User: The target is a RelE/StbE family mRNA interferase toxin from the Parcubacteria group. The site mixes exposed hydrophobic side chains with charged loops, so a nanobody has to cover a greasy patch without stranding the charges around it.

Target: MGRLVSVIYTRKARKDLQKIDRTISKRIVETIKRYTEEDPLKNAKQLKEPFEGLYRYRIGDYRAIFGYNDSGKIIIITIITIKHRRKVYKN

Starting nanobody: QVQLVESGGGSVQAGGSLRLSCAASGYTDGILAMGWFRQAPGKEREGVAALIIATGYKYYADSVKGRFTVSLDNAKNTVYLQMNSLKPEDTALYYCAAFAVVEGSGGYYYEEIYWGQGTQVTVSA

Structure prediction before any mutation:
Amino acid sequence: MGRLVSVIYTRKARKDLQKIDRTISKRIVETIKRYTEEDPLKNAKQLKEPFEGLYRYRIGDYRAIFGYNDSGKIIIITIITIKHRRKVYKN
Amino acid sequence: QVQLVESGGGSVQAGGSLRLSCAASGYTDGILAMGWFRQAPGKEREGVAALIIATGYKYYADSVKGRFTVSLDNAKNTVYLQMNSLKPEDTALYYCAAFAVVEGSGGYYYEEIYWGQGTQVTVSA
Repeated sequence: MGRLVSVIYTRKARKDLQKIDRTISKRIVETIKRYTEEDPLKNAKQLKEPFEGLYRYRIGDYRAIFGYNDSGKIIIITIITIKHRRKVYKN
Repeated sequence: QVQLVESGGGSVQAGGSLRLSCAASGYTDGILAMGWFRQAPGKEREGVAALIIATGYKYYADSVKGRFTVSLDNAKNTVYLQMNSLKPEDTALYYCAAFAVVEGSGGYYYEEIYWGQGTQVTVSA
């Protein structure tokens, strides 16, 4: 009874990681791997309706936004963006 | 920075169909999801349907599940809402929305929802 968990990084997410310091990027990737091996949604925050198909991990000062697909035997985690989480004032 | 333009609204009898369109322009590279909200007079705006661009995942409110279909033409940055088996309760101003991650000053990013102007859908008994 094993389910395969597959983690895919989009081109956008890969470009995001290339812009981040190598040590920090490594820690982000390692943290995502750990989260997905345990329970992919345990450390995630789901976005509100109608965008509930998107989830967010917080990793230090960064946010990773991902999609989740569970086909029964395979869970696919698609990392879409990884960005610095600091908020900007909104009017 | 992102402009959304809806079209396709109108009046139909119950049981009829309409197809809404929403074209995105401007800074579209940061858009991660597009969707539809609606607001009837005197009620709060509610989510109807959405599509996650990177995965193709689709979400529908329970009230429209099985009747409405959201789809995307990626080449045109255009999302559609096919509305079938329309009911008087579906009467509302329908808004296109885009969820985006955009760059602010100083090399950081923030989440933003962009809204279209709305297109009226009226379903008569």

How are mutations judged?

Expert: Each variant is compared with the template, the best design so far. All structures and binding outcomes are computed, not measured. Mutations always refer to the binder.

User: A33 rests on target F51, and Y108 grazes target H84 and R86. With A33V/Y108V, would the complex be more or less stable?

Expert: Much less stable, by prediction, with no reliable pose. Valine may crowd target F51, though neither mutation is tested alone.

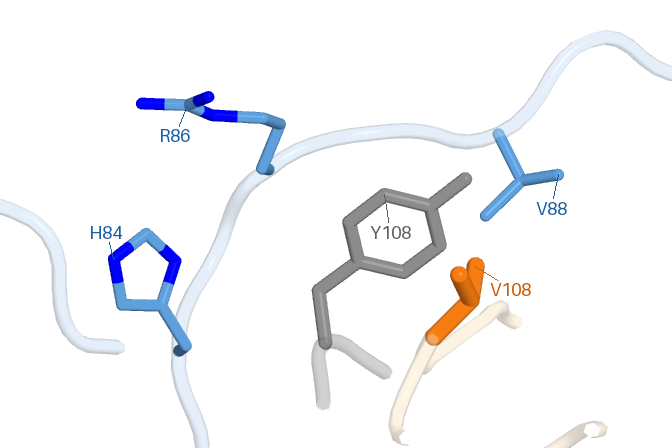
Y108V overlaid on the template pose near target H84, R86 and V88, with the old side chain gray, the new orange and the target blue. These views use one predicted model apiece and draw its polar contacts as dashes; only those that persist from model to model count as bonds in the text.

User: L32 touches target I65, I80 and T81, while E111 forms salt bridges with target R56 and R63. Would L32D/E111Q improve on the template?

Expert: No, a large predicted setback, without a credible placement. Putting charge on a hydrophobic patch and neutralizing a salt-bridge partner could both be costly.

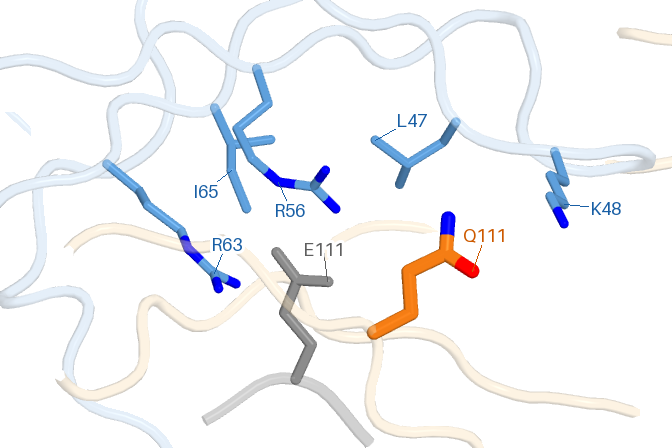
E111Q overlaid on the template pose near target R56 and R63.

User: A50 meets target P50, Y108 brushes target H84 and R86, and I113 skims target F51. Say whether A50V/Y108F/I113V raises binding.

Expert: It doesn't; predicted binding falls. The pose is uncertain, so contacts cannot explain why these conservative changes hurt.

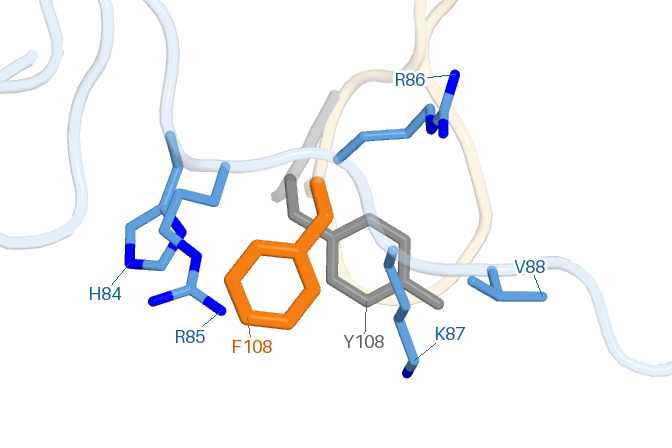
Y108F beside target H84 through V88.

User: I52 lies against target G53 and L54, Y59 has no steady partner, and Y108 only grazes the target. Does I52T/Y59N/Y108G reduce the binder's hold?

Expert: No, the modelled hold becomes far firmer, and this is the new template. In CDR2, T52 keeps target L54, while N59 hydrogen-bonds to target E52 and the P50 backbone. Binder L32 loses target T81. The new polar contacts plausibly help, as might shedding bulk in CDR3, but the three mutations share the credit.

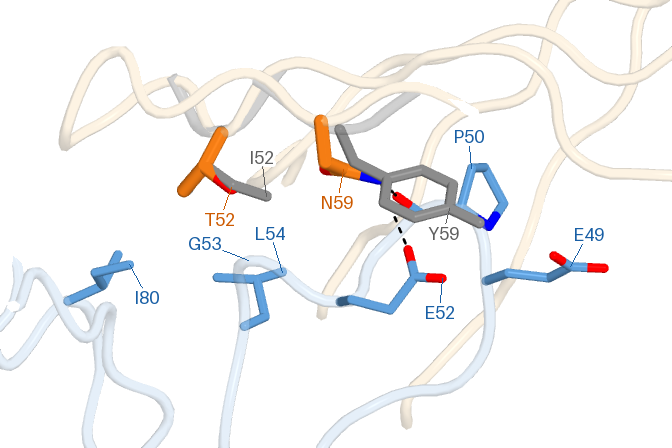
Y59N and I52T near target P50, E52, G53 and L54.

User: Y57 touches target G53, E103 has no steady contact, and S105 brushes target Y89 and N91. Is Y57R/E103R/S105P neutral for binding?

Expert: No, it's predicted to be beneficial and becomes the template. R57 keeps target G53 and adds hydrogen bonds to target Y55 and the Y68 backbone, while R103 and P105 have no lasting partners. Binder N59 trades its earlier bonds for the target G53 backbone, T55 gains target G67, and Y110 loses target V88. Arginine's reach and hydrogen-bond donors are a plausible, unisolated cause.

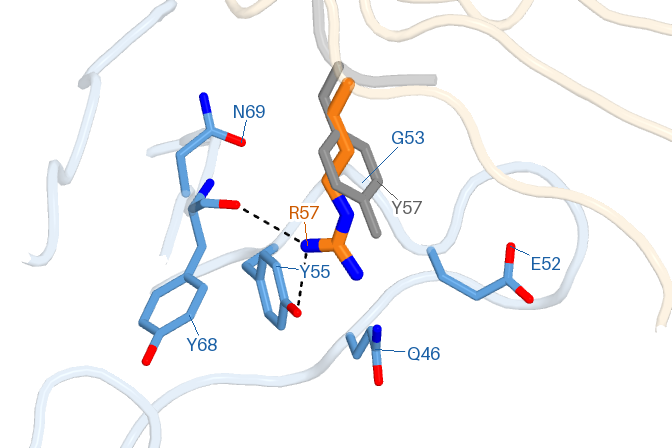
Y57R near target G53, Y55 and Y68.

User: K58 lacks a steady contact, N59 engages target E52 and G53, and I113 now rests on target F51. Would K58T/N59Y/I113R be a gain or a loss?

Expert: A large computed loss, with no dependable pose. It probably sacrifices a hydrogen bond and brings charge against an aromatic patch.

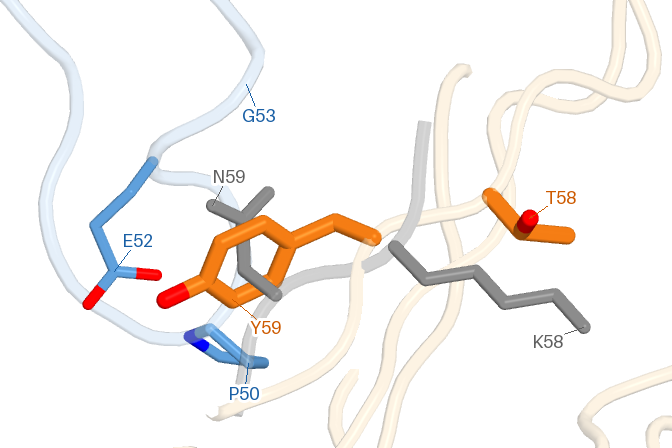
N59Y and K58T near target P50, E52 and G53.

User: T52 touches target L54, and G108 skims target H84 and R86. Y109 leans on target K83, its backbone bonding to target H84 and R85. Would T52S/G108R/Y109L make the complex more or less stable?

Expert: Far less stable in the model, which finds no convincing placement. Backbone bonds don't require tyrosine, but its ring and the neighboring glycine may position CDR3 to make them.

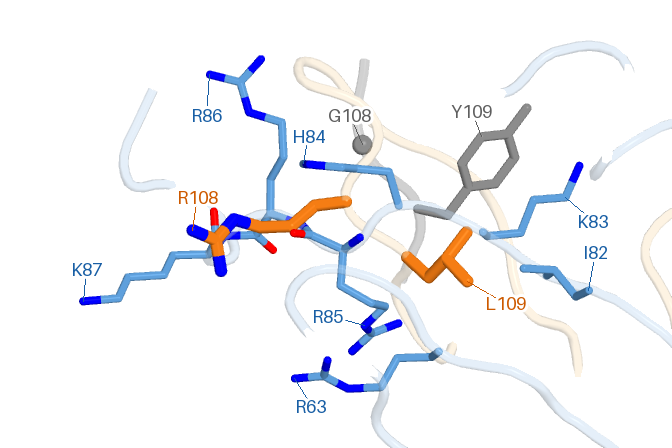
Y109L and G108R overlaid on the template pose near target K83 through R86.

User: L32 now contacts target L54, I65 and T81, G35 grazes target F51, and T55 meets target G67 and T78. Would switching to L32I/G35D/T55E be an improvement?

Expert: No, a severe setback is predicted, and the pose is unresolved. Two new carboxylates may be hard to bury without compensating partners.

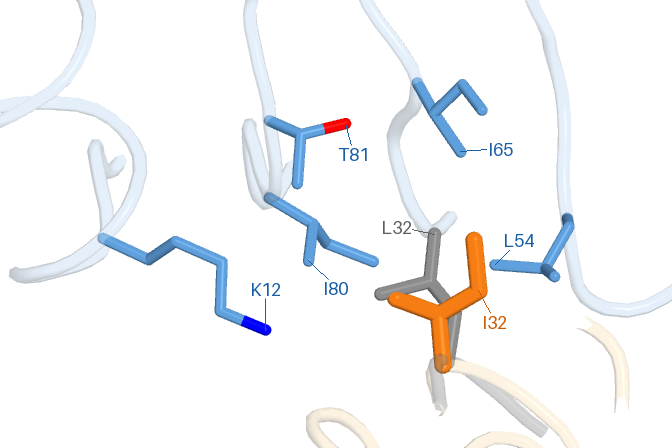
L32I overlaid on the template pose near target L54, I65 and T81.

User: D29's backbone bonds to target K12, G108 skims target H84 and R86, and E111 pairs with target R56 and touches target I65. Does D29R/G108W/E111Y raise binding?

Expert: It doesn't; expected binding drops sharply, leaving no trustworthy pose. Removing two acids and adding arginine likely suits this basic surface poorly.

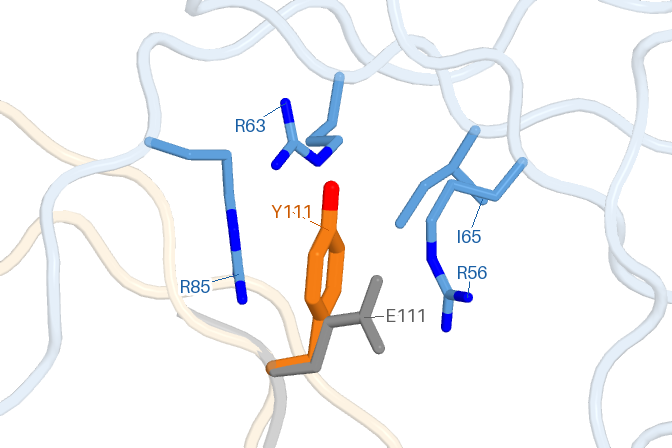
E111Y overlaid on the template pose near target R56, R63 and I65.

User: F99 nestles among target L47, F51, L54 and I65, N59 bonds to target G53, and G108 makes only glancing contact. Does N59Y/F99Y/G108H weaken the hold?

Expert: Yes, the predicted hold is greatly reduced. Y59 touches target E52 and G53 without the hydrogen bond, Y99 loses target I65, and H108 grazes target H84. Binder V101 gains target K83, but T55 loses target G67, and R57 loses target G53 and Y55. The bulky Y59 may displace CDR2, and Y99's hydroxyl may fit its greasy surroundings badly.

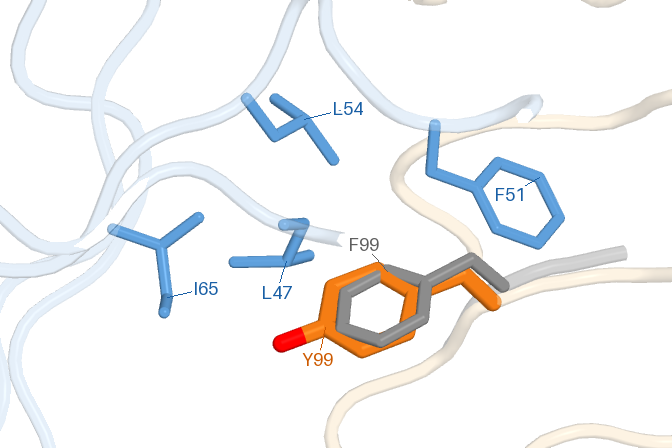
F99Y among target L47, F51, L54 and I65.

User: A33 sits on target F51, A97 just reaches that ring, and T55 contacts target G67 and T78. Is A33Y/T55L/A97V a neutral change?

Expert: No, it's predicted to be highly detrimental. No clear pose emerges, but all three side chains grow, suggesting crowding.

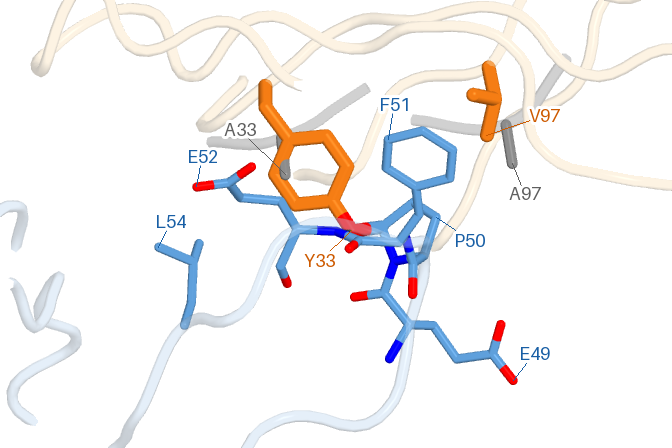
A33Y and A97V near target P50, F51 and L54.

User: T55 meets target G67 and T78, Y109 runs along target K83 to R85, and Y110 brushes target R85. Is T55S/Y109G/Y110W a gain or a loss?

Expert: A heavy predicted loss, with no settled placement. Glycine removes the ring lying on target K83 and may loosen the backbone pairing.

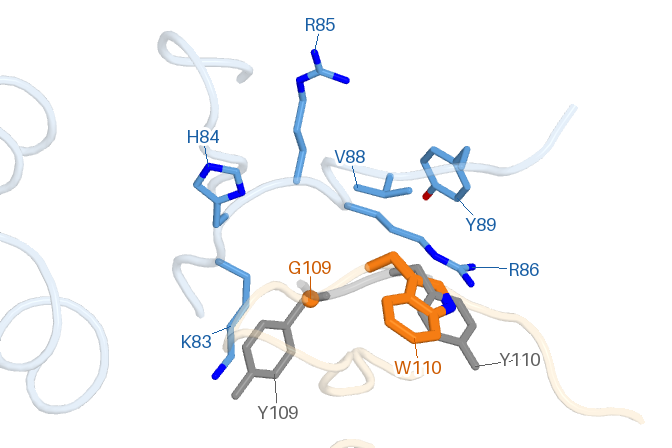
Y109G and Y110W near target K83 through R86.

User: G30 grazes target K12, and T55 and Y109 have those same contacts. With G30L/T55S/Y109K, is the complex more or less stable?

Expert: Much less stable, as computed, and the pose is unreliable. Lysine could repel target K83, although T55S, shared with the previous variant, is also suspect.

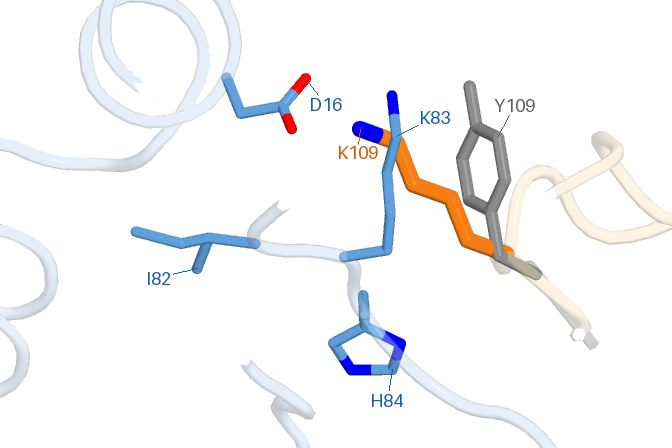
Y109K overlaid on the template pose near target K83 and H84.

User: Neither G104 nor E112 touches the target consistently. Would G104S/E112K improve on the template?

Expert: Yes, a predicted improvement, carried forward as the template. S104 rests against target R86, while K112 has no steady partner. Binder D29 gains a salt bridge with target K12 and V101 reaches target K83, though E111 loses target I65. The added contacts may explain it, but an indirect effect of K112 remains possible.

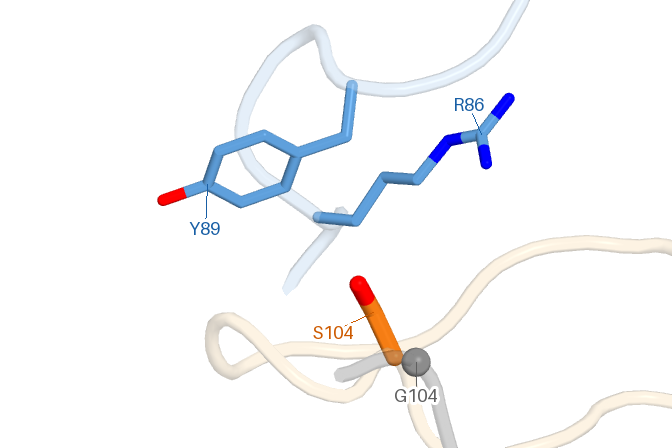
G104S near target R86 and Y89.

User: D29 has that salt bridge, K58 has no regular partner, and N59 engages target E52 and G53. Say whether D29S/K58T/N59Y raises binding.

Expert: It doesn't; it lowers modelled binding. S29 offers target K12 only a backbone hydrogen bond, and Y59 touches target G53 without bonding. Binder F37 loses target F51, and R57 again loses target G53 and Y55. That recurrence suggests tyrosine at 59 unsettles its CDR2 neighbor.

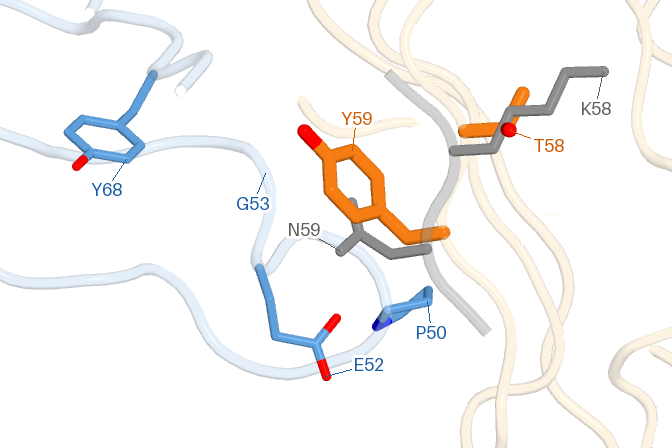
N59Y and K58T near target E52, G53 and Y68.

User: Y109 lies on target K83 and pairs backbones with target H84 and R86, while Y110 leans on target R86. Does Y109R/Y110W reduce the hold?

Expert: Yes, the expected hold is far weaker, with no convincing pose. Arginine probably suits this basic stretch poorly, and tryptophan may not fit.

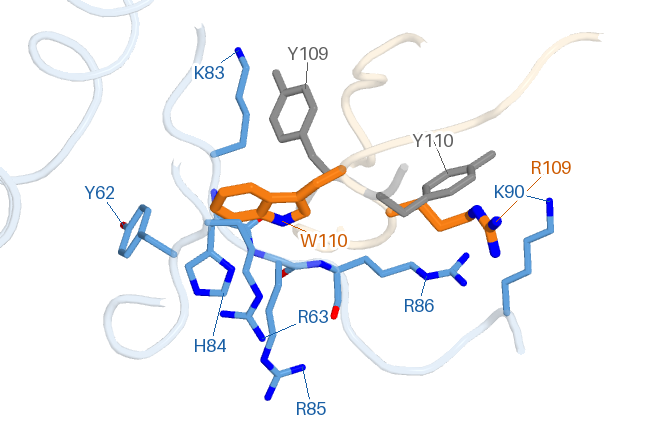
Y109R and Y110W overlaid on the template pose near target K83, H84 and R86.

User: Which design is best overall?

Expert: The one carrying I52T/Y57R/Y59N/E103R/G104S/S105P/Y108G/E112K, with a confidently modelled interface and far better predicted binding than the start.

Its sequence: QVQLVESGGGSVQAGGSLRLSCAASGYTDGILAMGWFRQAPGKEREGVAALTIATGRKNYADSVKGRFTVSLDNAKNTVYLQMNSLKPEDTALYYCAAFAVVRSPGGGYYEKIYWGQGTQVTVSA

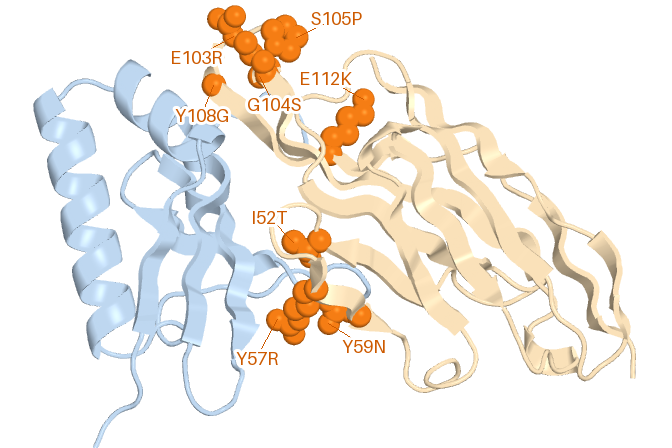
The final complex, target pale blue and binder pale orange, with side chains that differ from the start as orange spheres.

User: What does this target want from a binder?

Expert: The predictions favor a hydrophobic center: binder F99 against target L47, F51 and L54, binder L32 on target I65, and binder F37, I113 and the small A33 and A50 around target F51. In CDR2, they favor compact threonines at 52 and 55, with R57 and N59 supplying hydrogen bonds. Binder acids D29 and E111 answer target K12 and R56. Along target K83 to R86, the favored CDR3 has small S104 and G108 and aromatic Y109 and Y110.

They disfavor extra bulk or charge in the center, loss of those acids, tyrosine at binder position 59, and replacement of binder Y109. Since every variant combines mutations, each single-position preference remains an inference.